Tuning a nanobody against a DUF4783 protein

The target was a DUF4783 domain-containing protein from Lewinellaceae, and the sequence used may represent just one domain of it.

Target sequence: MKLMLFIYMALLGPLFPAADQAPVALDDVCRAIGGGDIDQLVAAMDAEVELSILDEEDVYSREEAKQALNGFFAKFSPTSFGKVHQGASKSDDAEYCIGTLSTKNGSFRVYVYVAKKNNGVVLQELRFDRG

Starting nanobody: DVQLVESGGGLVQPGGSLRLSCAASGFTFSINLMGWFRQAPGKEREFIGAILVRRRITFYAVSEKGRFTISRDNSKNTLYLQMNSLRPEDTAVYYCAATGWSVNSNEAFDYWGQGTLVTVSS

This is the structural model for those sequences.
């Protein structure tokens, strides 16, 4: 009885909904791209994001970016993402990644740019080019 | 056509400084990233750092310890690498590079210069 109560209290203690809803690192954003996890990508976005999909580029709200990514991933369902190169800027608290998105209907070069905020990242730019 | 031409290499004594230049021609708006690499004799090509052309933010390899500074003059389409406190192990051919969009490569940079040799020796 007492042991089950302590286990129950310990298992419930670390429930922090805000920390579970957003990527905390560039690698989490890259993994979400490869998995087609649009909800996780949108959760990582700034209020506005630069999004370029096959030469259509604009500054989108999260909702607009969600709609655009839904359309893109419906045509090009992701199977994997492979990083080719990444870099970090200490002076500007920013990171980028360049990689290849594999889909059932082709491969795309992807550019990801994030700003570092406290202990996480904010997705500010995402680009897909057919190469 | 994008063409990259490095200059400014040469012989320098340990502890010295050198500034490399990379003149770009045929530059297009699609070029997102320009960077510096080096290859020492018998070694793999090593990333030094890069600049995001549009955002003007510089990025350095994790191994970079602050002796090198990347900058760019947009009016001249010229990328620079300032190298300070040079050591014999900095002896290498230094390459300027720029991104393209090839999906069939394990490299992010599709455009490369011919390289400029830097020799650090007493």
């Amino acid at each position: 009885m007492k042991l089950m109560l302590f286990i129950y209290m310990a298992l419930l203690g670390p429930l922090f909904p805000a920390a579970d809803q957003a990527p905390v690192a560039l690698d989490d954003v890259c993994r979400a791209i490869g998995g087609g996890d649009i909800d996780q990508l949108v959760a990582a976005m700034d209020a506005e994001v630069e999004l370029s999909i096959l030469d259509e580029e604009d500054v989108y709200s999260r909702e607009e970016a969600k709609q655009a990514l839904n359309g893109f991933f419906a045509k090009f369902s992701p199977t994997s993402f492979g990083k080719v190169h990444q870099g970090a800027s200490k002076s500007d608290d920013a990171e980028y990644c360049i990689g290849t998105l594999s889909t059932k209907n082709g491969s795309f070069r992807v550019y990801v740019y994030v700003a570092k905020k406290n202990n996480g990242v904010v997705l500010q730019e995402l680009r897909f080019d057919r190469g | 056509d994008v063409q990259l031409v490095e200059s400014g290499g040469g012989l320098v004594q340990p502890g010295g400084s050198l500034r490399l230049s990379c003149a770009a021609s045929g530059f297009t708006f699609s070029i997102n990233l320009m960077g510096w690499f080096r290859q020492a004799p018998g070694k793999e090509r090593e990333f030094i750092g890069a600049i995001l052309v549009r955002r003007r933010i510089t990025f350095y390899a994790v191994s970079e310890k602050g002796r090198f500074t990347i900058s760019r003059d947009n009016s001249k389409n010229t990328l620079y690498l300032q190298m300070n406190s040079l050591r014999p192990e900095d002896t290498a051919v230094y390459y300027c590079a720029a991104t393209g969009w090839s999906v069939n490569s394990n490299e992010a940079f599709d455009y490369w210069g011919q390289g400029t040799l830097v020799t650090v020796s007493s």

The site lay mostly on the target's beta strands. It included an aromatic and aliphatic patch (Tyr96, Ile98, Tyr111 and Tyr113), the acidic Glu50 and Glu125, the basic Arg109 and Arg127, and a stretch from Val84 to Ser89. The nanobody met this surface mainly through two of its three binding loops, CDR2 and CDR3. Residues are numbered sequentially along each chain, without an antibody numbering scheme.

Every structure here, and every gain, loss or tie, was computed rather than measured. Each candidate carried substitutions in the binder and was compared with the best design so far, called the reference.

1. Thr99Val and Trp101Tyr, both in CDR3, together ranked better than the starting design. Threonine had only grazed the target's Ile98, whereas valine, similar in shape but with a methyl in place of the hydroxyl, packed against it. At binder position 101, tryptophan had rested on target Arg109 and Asp129, and the smaller tyrosine lay against Arg127 instead. Either change could explain the gain, and both were carried forward in the new reference.

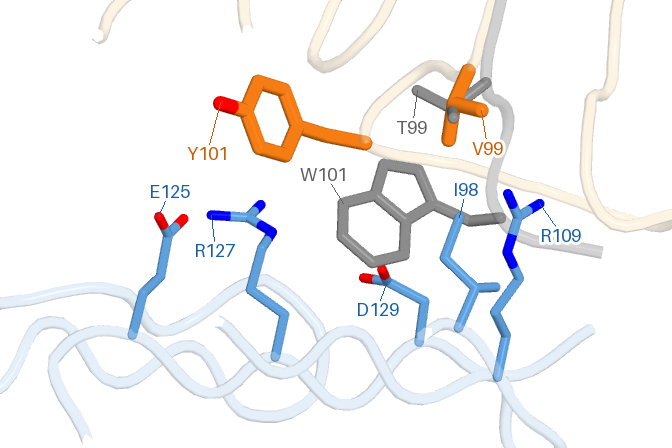
Thr99Val and Trp101Tyr near target Ile98, Arg109, Arg127 and Asp129, with old side chains in gray, new ones in orange and target residues in blue. Only one of the repeated predictions is pictured each time, with dashes for its possible hydrogen bonds; the discussion ignores those that don't recur across predictions.

2. Leu33Ile in CDR1 and Asn104Asp in CDR3 left the ranking about the same. Isoleucine kept leucine's contact with target Tyr96 and also reached Ile98 and Tyr111, while aspartate gave up asparagine's faint touch on target Gly131. Elsewhere, a backbone hydrogen bond to target Arg109 appeared and one to Ser89 disappeared. The gains and losses may have cancelled, and the reference stayed as it was.

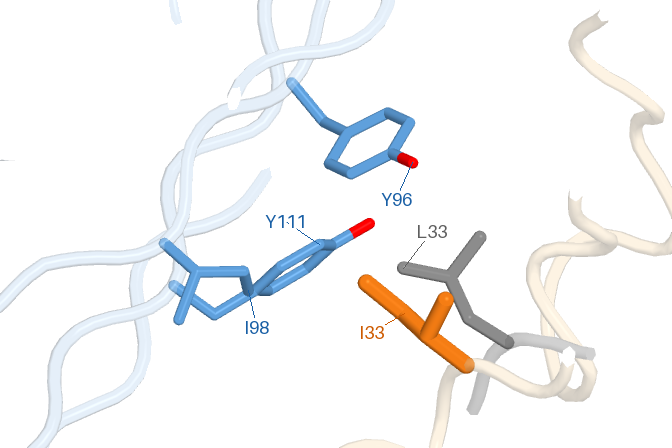
Leu33Ile beside target Tyr96, Ile98 and Tyr111.

3. With Arg55Asp in CDR2, the candidate ranked far worse and was dropped. Arginine had formed salt bridges with the target's Glu50 and Glu125 while leaning on Tyr113. Aspartate lost these contacts and put a negative charge close to Glu125. Turning attraction into repulsion was the likely reason for so large a fall.

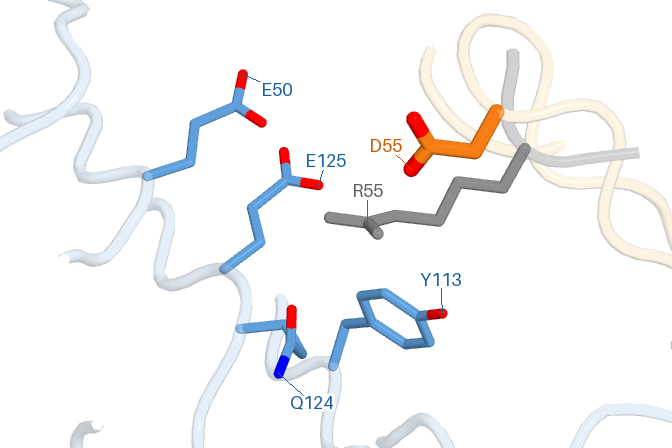
Arg55Asp with target Glu50, Tyr113 and Glu125.

4. Ile57Thr, also in CDR2, ranked worse. Isoleucine had packed against target Asp92 and Tyr113, but threonine only brushed Ser89, Ala94 and Tyr113. The smaller, more polar side chain probably covered this surface less well, so the reference kept its isoleucine.

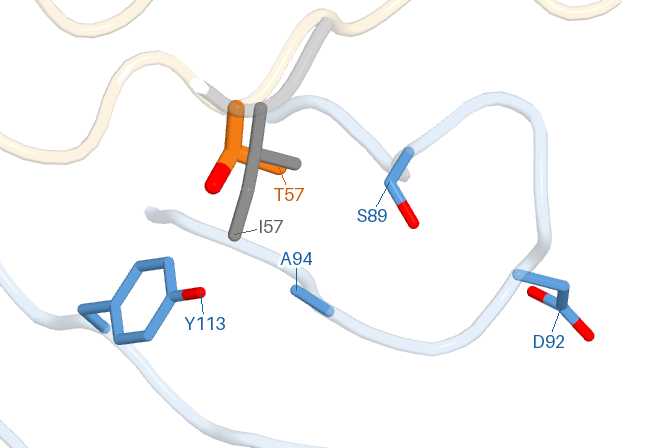
Ile57Thr among target Ser89, Asp92, Ala94 and Tyr113.

5. The CDR3 substitution Asp110Trp produced a candidate that ranked far worse. Aspartate had made a salt bridge with target Arg109, whereas tryptophan settled against Val84 and His85. The whole binder shifted, and although it picked up some packing, its Thr58 lost a backbone hydrogen bond to target Ser89 and its Val103 left target Arg109. Accommodating the bulky ring seems to have disturbed the wider interface, and the substitution was discarded.

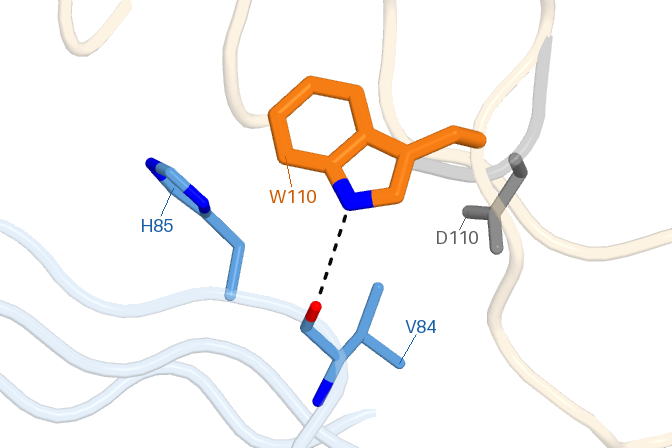
Asp110Trp with target Val84 and His85.

6. Leu52Met in CDR2, paired with Asp110Glu in CDR3, ranked about level with the reference. Methionine lay on the target's Tyr111 and Tyr113 just as leucine had, suggesting that either hydrophobic side chain suited those rings. Glutamate preserved the negative charge but did not hold the salt bridge to target Arg109. Neither substitution was kept.

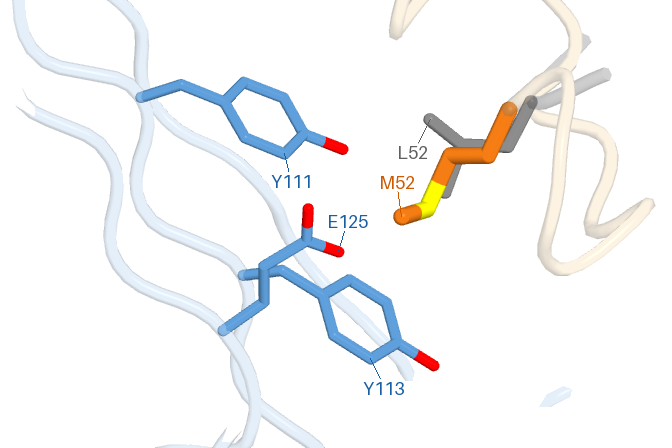
Leu52Met near target Tyr111, Tyr113 and Glu125.

7. Ala108Asp in CDR3 ranked worse. Alanine had sat against target His85, with its backbone hydrogen bonded to target Arg109. Aspartate replaced both interactions with a hydrogen bond to His85. A charged group is costly to strip of water, and the new bond may not have repaid that cost. Alanine stayed in the reference.

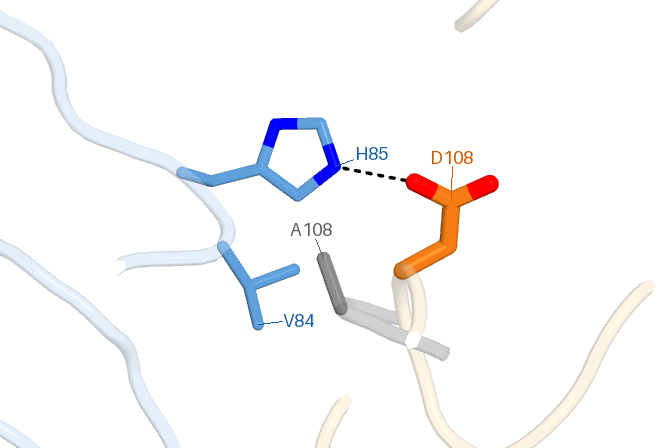
Ala108Asp beside target Val84 and His85.

8. Combining Arg55Gln in CDR2 with Phe109Tyr in CDR3 gave a worse ranking. Glutamine offered a hydrogen bond to target Glu125 in place of arginine's salt bridges and its packing on Tyr113. The new tyrosine rested on target His85 much as phenylalanine had. Given the earlier aspartate result, the lost positive charge was the likelier cause, though the tyrosine was not tested alone. Both were left behind.

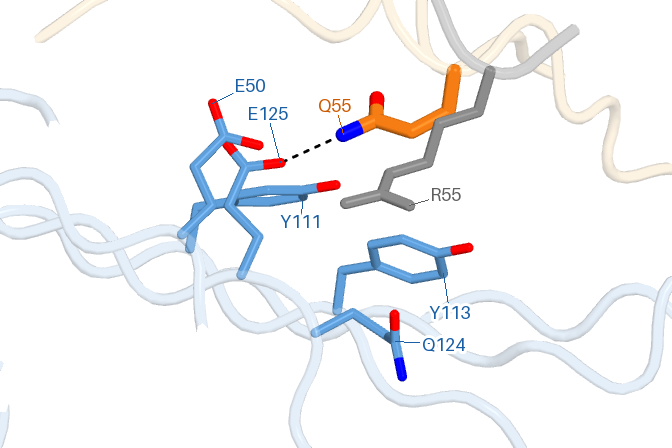
Arg55Gln with target Glu50, Tyr111, Tyr113 and Glu125.

9. A candidate carrying Val99Trp and Ala108Trp in CDR3 ranked far worse and was set aside. The original small side chains had fitted against target Ile98 and His85, respectively. With the two tryptophans, the binder could not be placed reliably on the target, so there were no trustworthy new contacts to interpret. Crowding was a plausible cause, but it could not be assigned to either position.

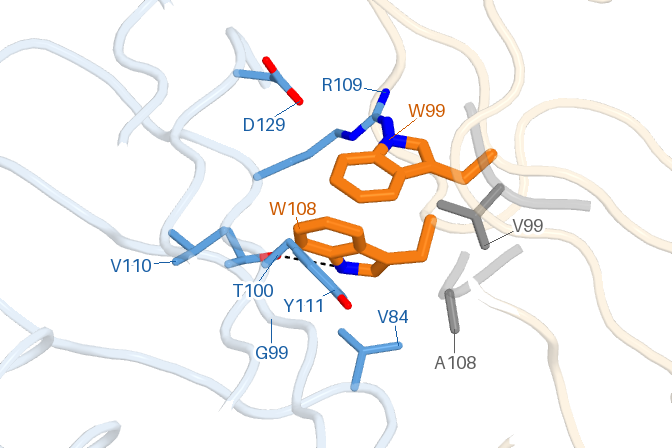
Val99Trp and Ala108Trp with target Val84, Thr100, Arg109 and Tyr111.

10. On its own, Asp110Glu ranked about the same as the reference, which was retained. Again the longer side chain lost the salt bridge to target Arg109 and found no stable partner. That bridge therefore appeared to matter little, as is common for charge pairs exposed to water. It also suggested that tryptophan's trouble at this position had come mainly from its bulk.

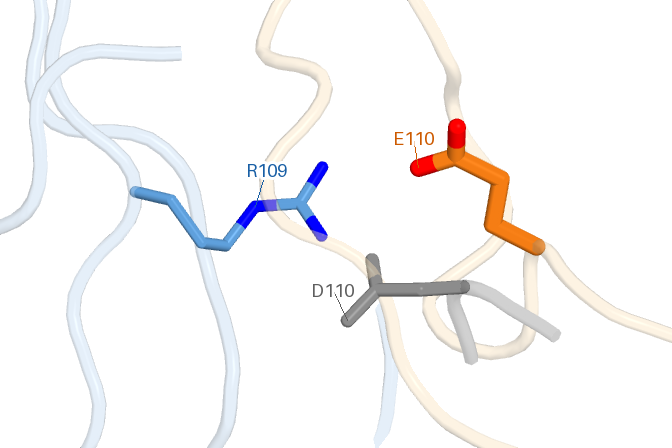
Asp110Glu and target Arg109.

11. Arg55Phe in CDR2 ranked worse. The ring maintained contact with target Tyr113 but could not pair with Glu50 or Glu125, and the binder's neighbouring Arg54 lost its own bridge to Glu125. New contacts from binder Tyr60 to target Ala88 and Lys90 evidently did not compensate. Acidic, polar and aromatic replacements had now all appeared in poorer candidates, pointing to positive charge as the useful feature. Arginine remained.

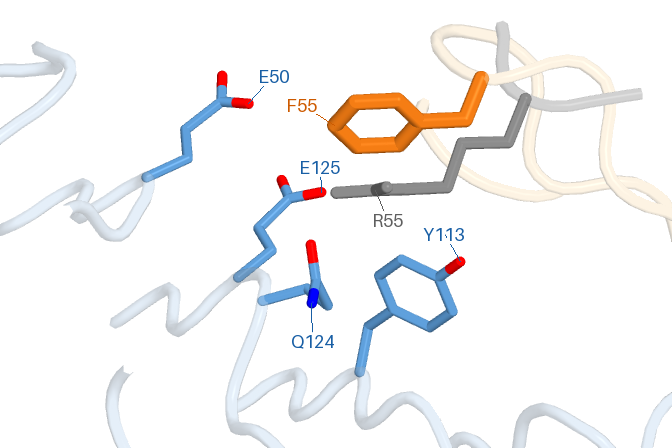
Arg55Phe near target Glu50, Tyr113 and Glu125.

12. With Val103Phe in CDR3, the design ranked better. Phenylalanine packed against target Arg109, as valine had, and binder Ala108 gained a contact with target Val84. An aromatic ring offers a broad face to arginine's flat, charged end, which may account for the improvement despite the unchanged partner. This candidate became the reference.

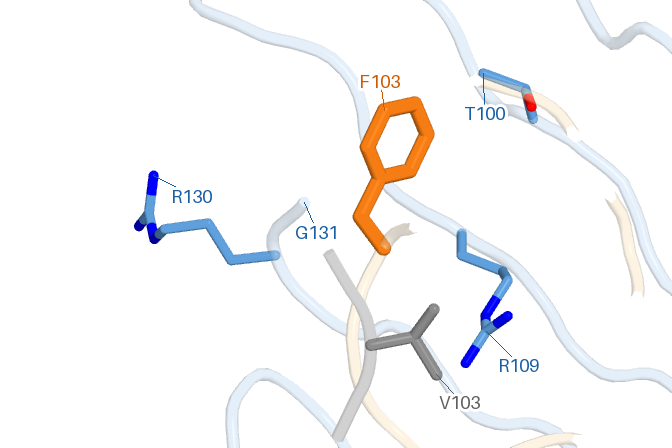
Val103Phe with target Thr100, Arg109, Arg130 and Gly131.

13. Arg54Lys and Phe59His, both in CDR2, together ranked far worse. Arginine had bridged to target Glu50 and Glu125, while phenylalanine had spanned target Gly87 to Ser89 and Ala94 to Tyr96. No dependable arrangement of the complex emerged for this candidate. Lysine keeps the charge, so putting a smaller, polar histidine into that broad contact was the more obvious suspect, but the two effects could not be separated. Neither substitution was adopted.

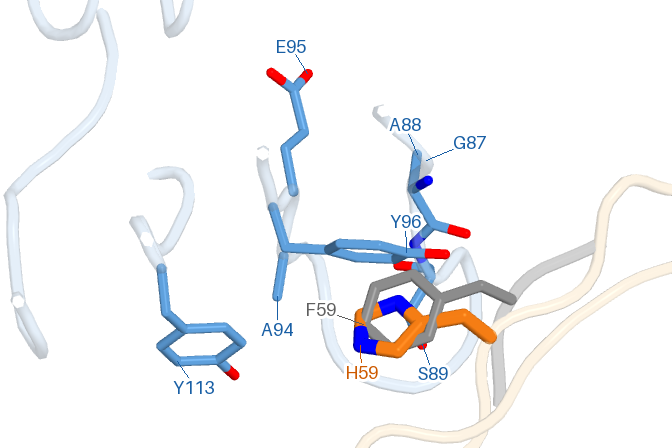
Phe59His among target Gly87, Ala88, Ser89, Ala94, Glu95 and Tyr96.

14. The CDR3 pair Val99Leu and Tyr101Trp ranked worse. Leucine still touched target Ile98 and extended to Arg109, while the restored tryptophan lay on target Arg127, as tyrosine had. However, binder Phe103 lost its packing on target Arg109, and binder Ala108 lost its backbone hydrogen bond to the same residue. One or both larger side chains may have unsettled the loop around that arginine. The reference was unchanged.

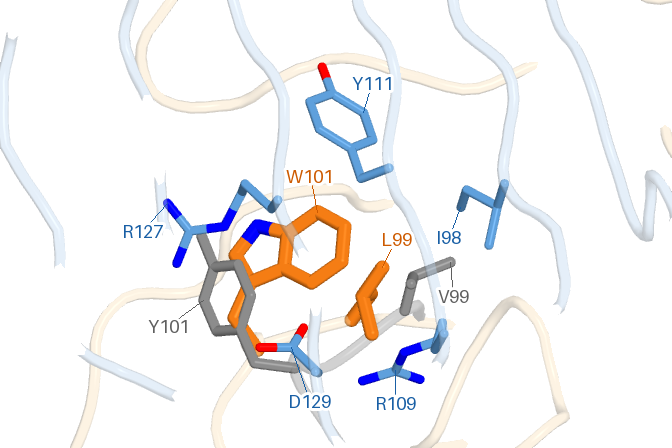
Val99Leu and Tyr101Trp with target Ile98, Arg109 and Arg127.

15. Asn32Leu in CDR1 ranked better. Asparagine had made only glancing contact with target Tyr111, whereas leucine packed against it. With no other contact changes evident, the simplest reading was that a nonpolar side chain suited the aromatic ring better than an amide did. Leucine was carried into the new reference.

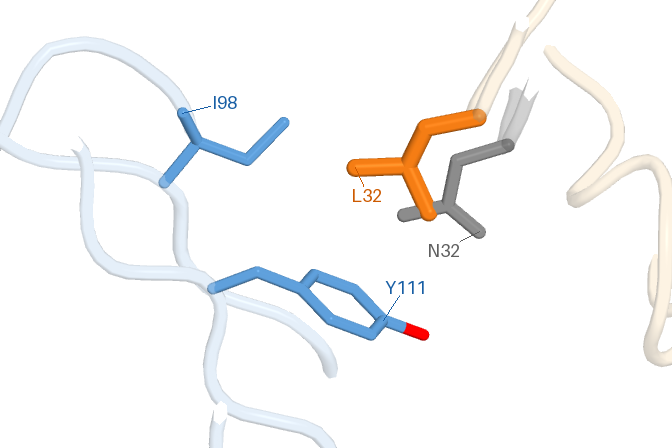
Asn32Leu beside target Ile98 and Tyr111.

16. Phe103Leu in CDR3 made little difference to the ranking. In the reference, phenylalanine touched target Phe108, Arg109 and Gly131. Leucine kept the last two and traded Phe108 for target Thr100 and Ser107, while binder Ala108 lost contact with target His85. Since leucine did about as well, phenylalanine's advantage over valine probably owed more to size and reach than to aromatic character. Phenylalanine was retained.

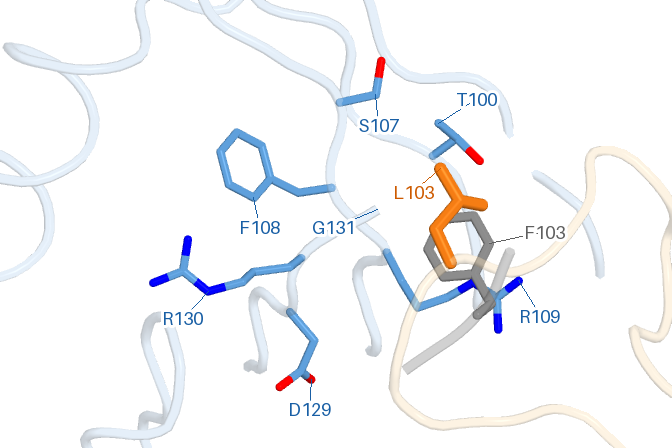
Phe103Leu with target Thr100, Ser107, Phe108, Arg109 and Gly131.

The best design overall was candidate 15, which carried Asn32Leu, Thr99Val, Trp101Tyr and Val103Phe. It ranked far better than the starting nanobody, and its interface was predicted with confidence.

Final sequence: DVQLVESGGGLVQPGGSLRLSCAASGFTFSILLMGWFRQAPGKEREFIGAILVRRRITFYAVSEKGRFTISRDNSKNTLYLQMNSLRPEDTAVYYCAAVGYSFNSNEAFDYWGQGTLVTVSS

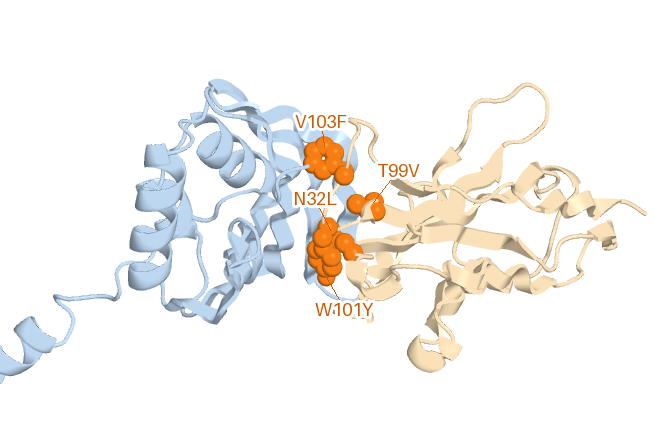
The whole final complex, with the target in pale blue, the binder in pale orange and the side chains that differ from the start as orange spheres.

The predictions favored a binder that met the target's Glu50 and Glu125 with positive charge, supplied by Arg54 and Arg55 in CDR2, with the clearest evidence for Arg55. Beside that pair, they favored hydrophobic cover for the target's tyrosines: binder Leu32 on Tyr111, leucine or methionine at binder position 52 across Tyr111 and Tyr113, and binder Ile57 on Tyr113. The binder's Phe59 made the broadest contact and looked worth preserving, although it was never changed alone.

In CDR3, the preferred side chains were mostly nonpolar and matched to the space available. The best combination put valine at position 99 against target Ile98, tyrosine at 101 against target Arg127, phenylalanine or leucine at 103 against target Arg109, and alanine at 108 against target Val84 and His85. Binder position 110 accepted either acidic residue, with or without a salt bridge. The predictions argued against removing or reversing the binder's charge at 55, placing a small polar residue at 57 or an acid at 108, and introducing tryptophan at 110 or at 99 and 108 together.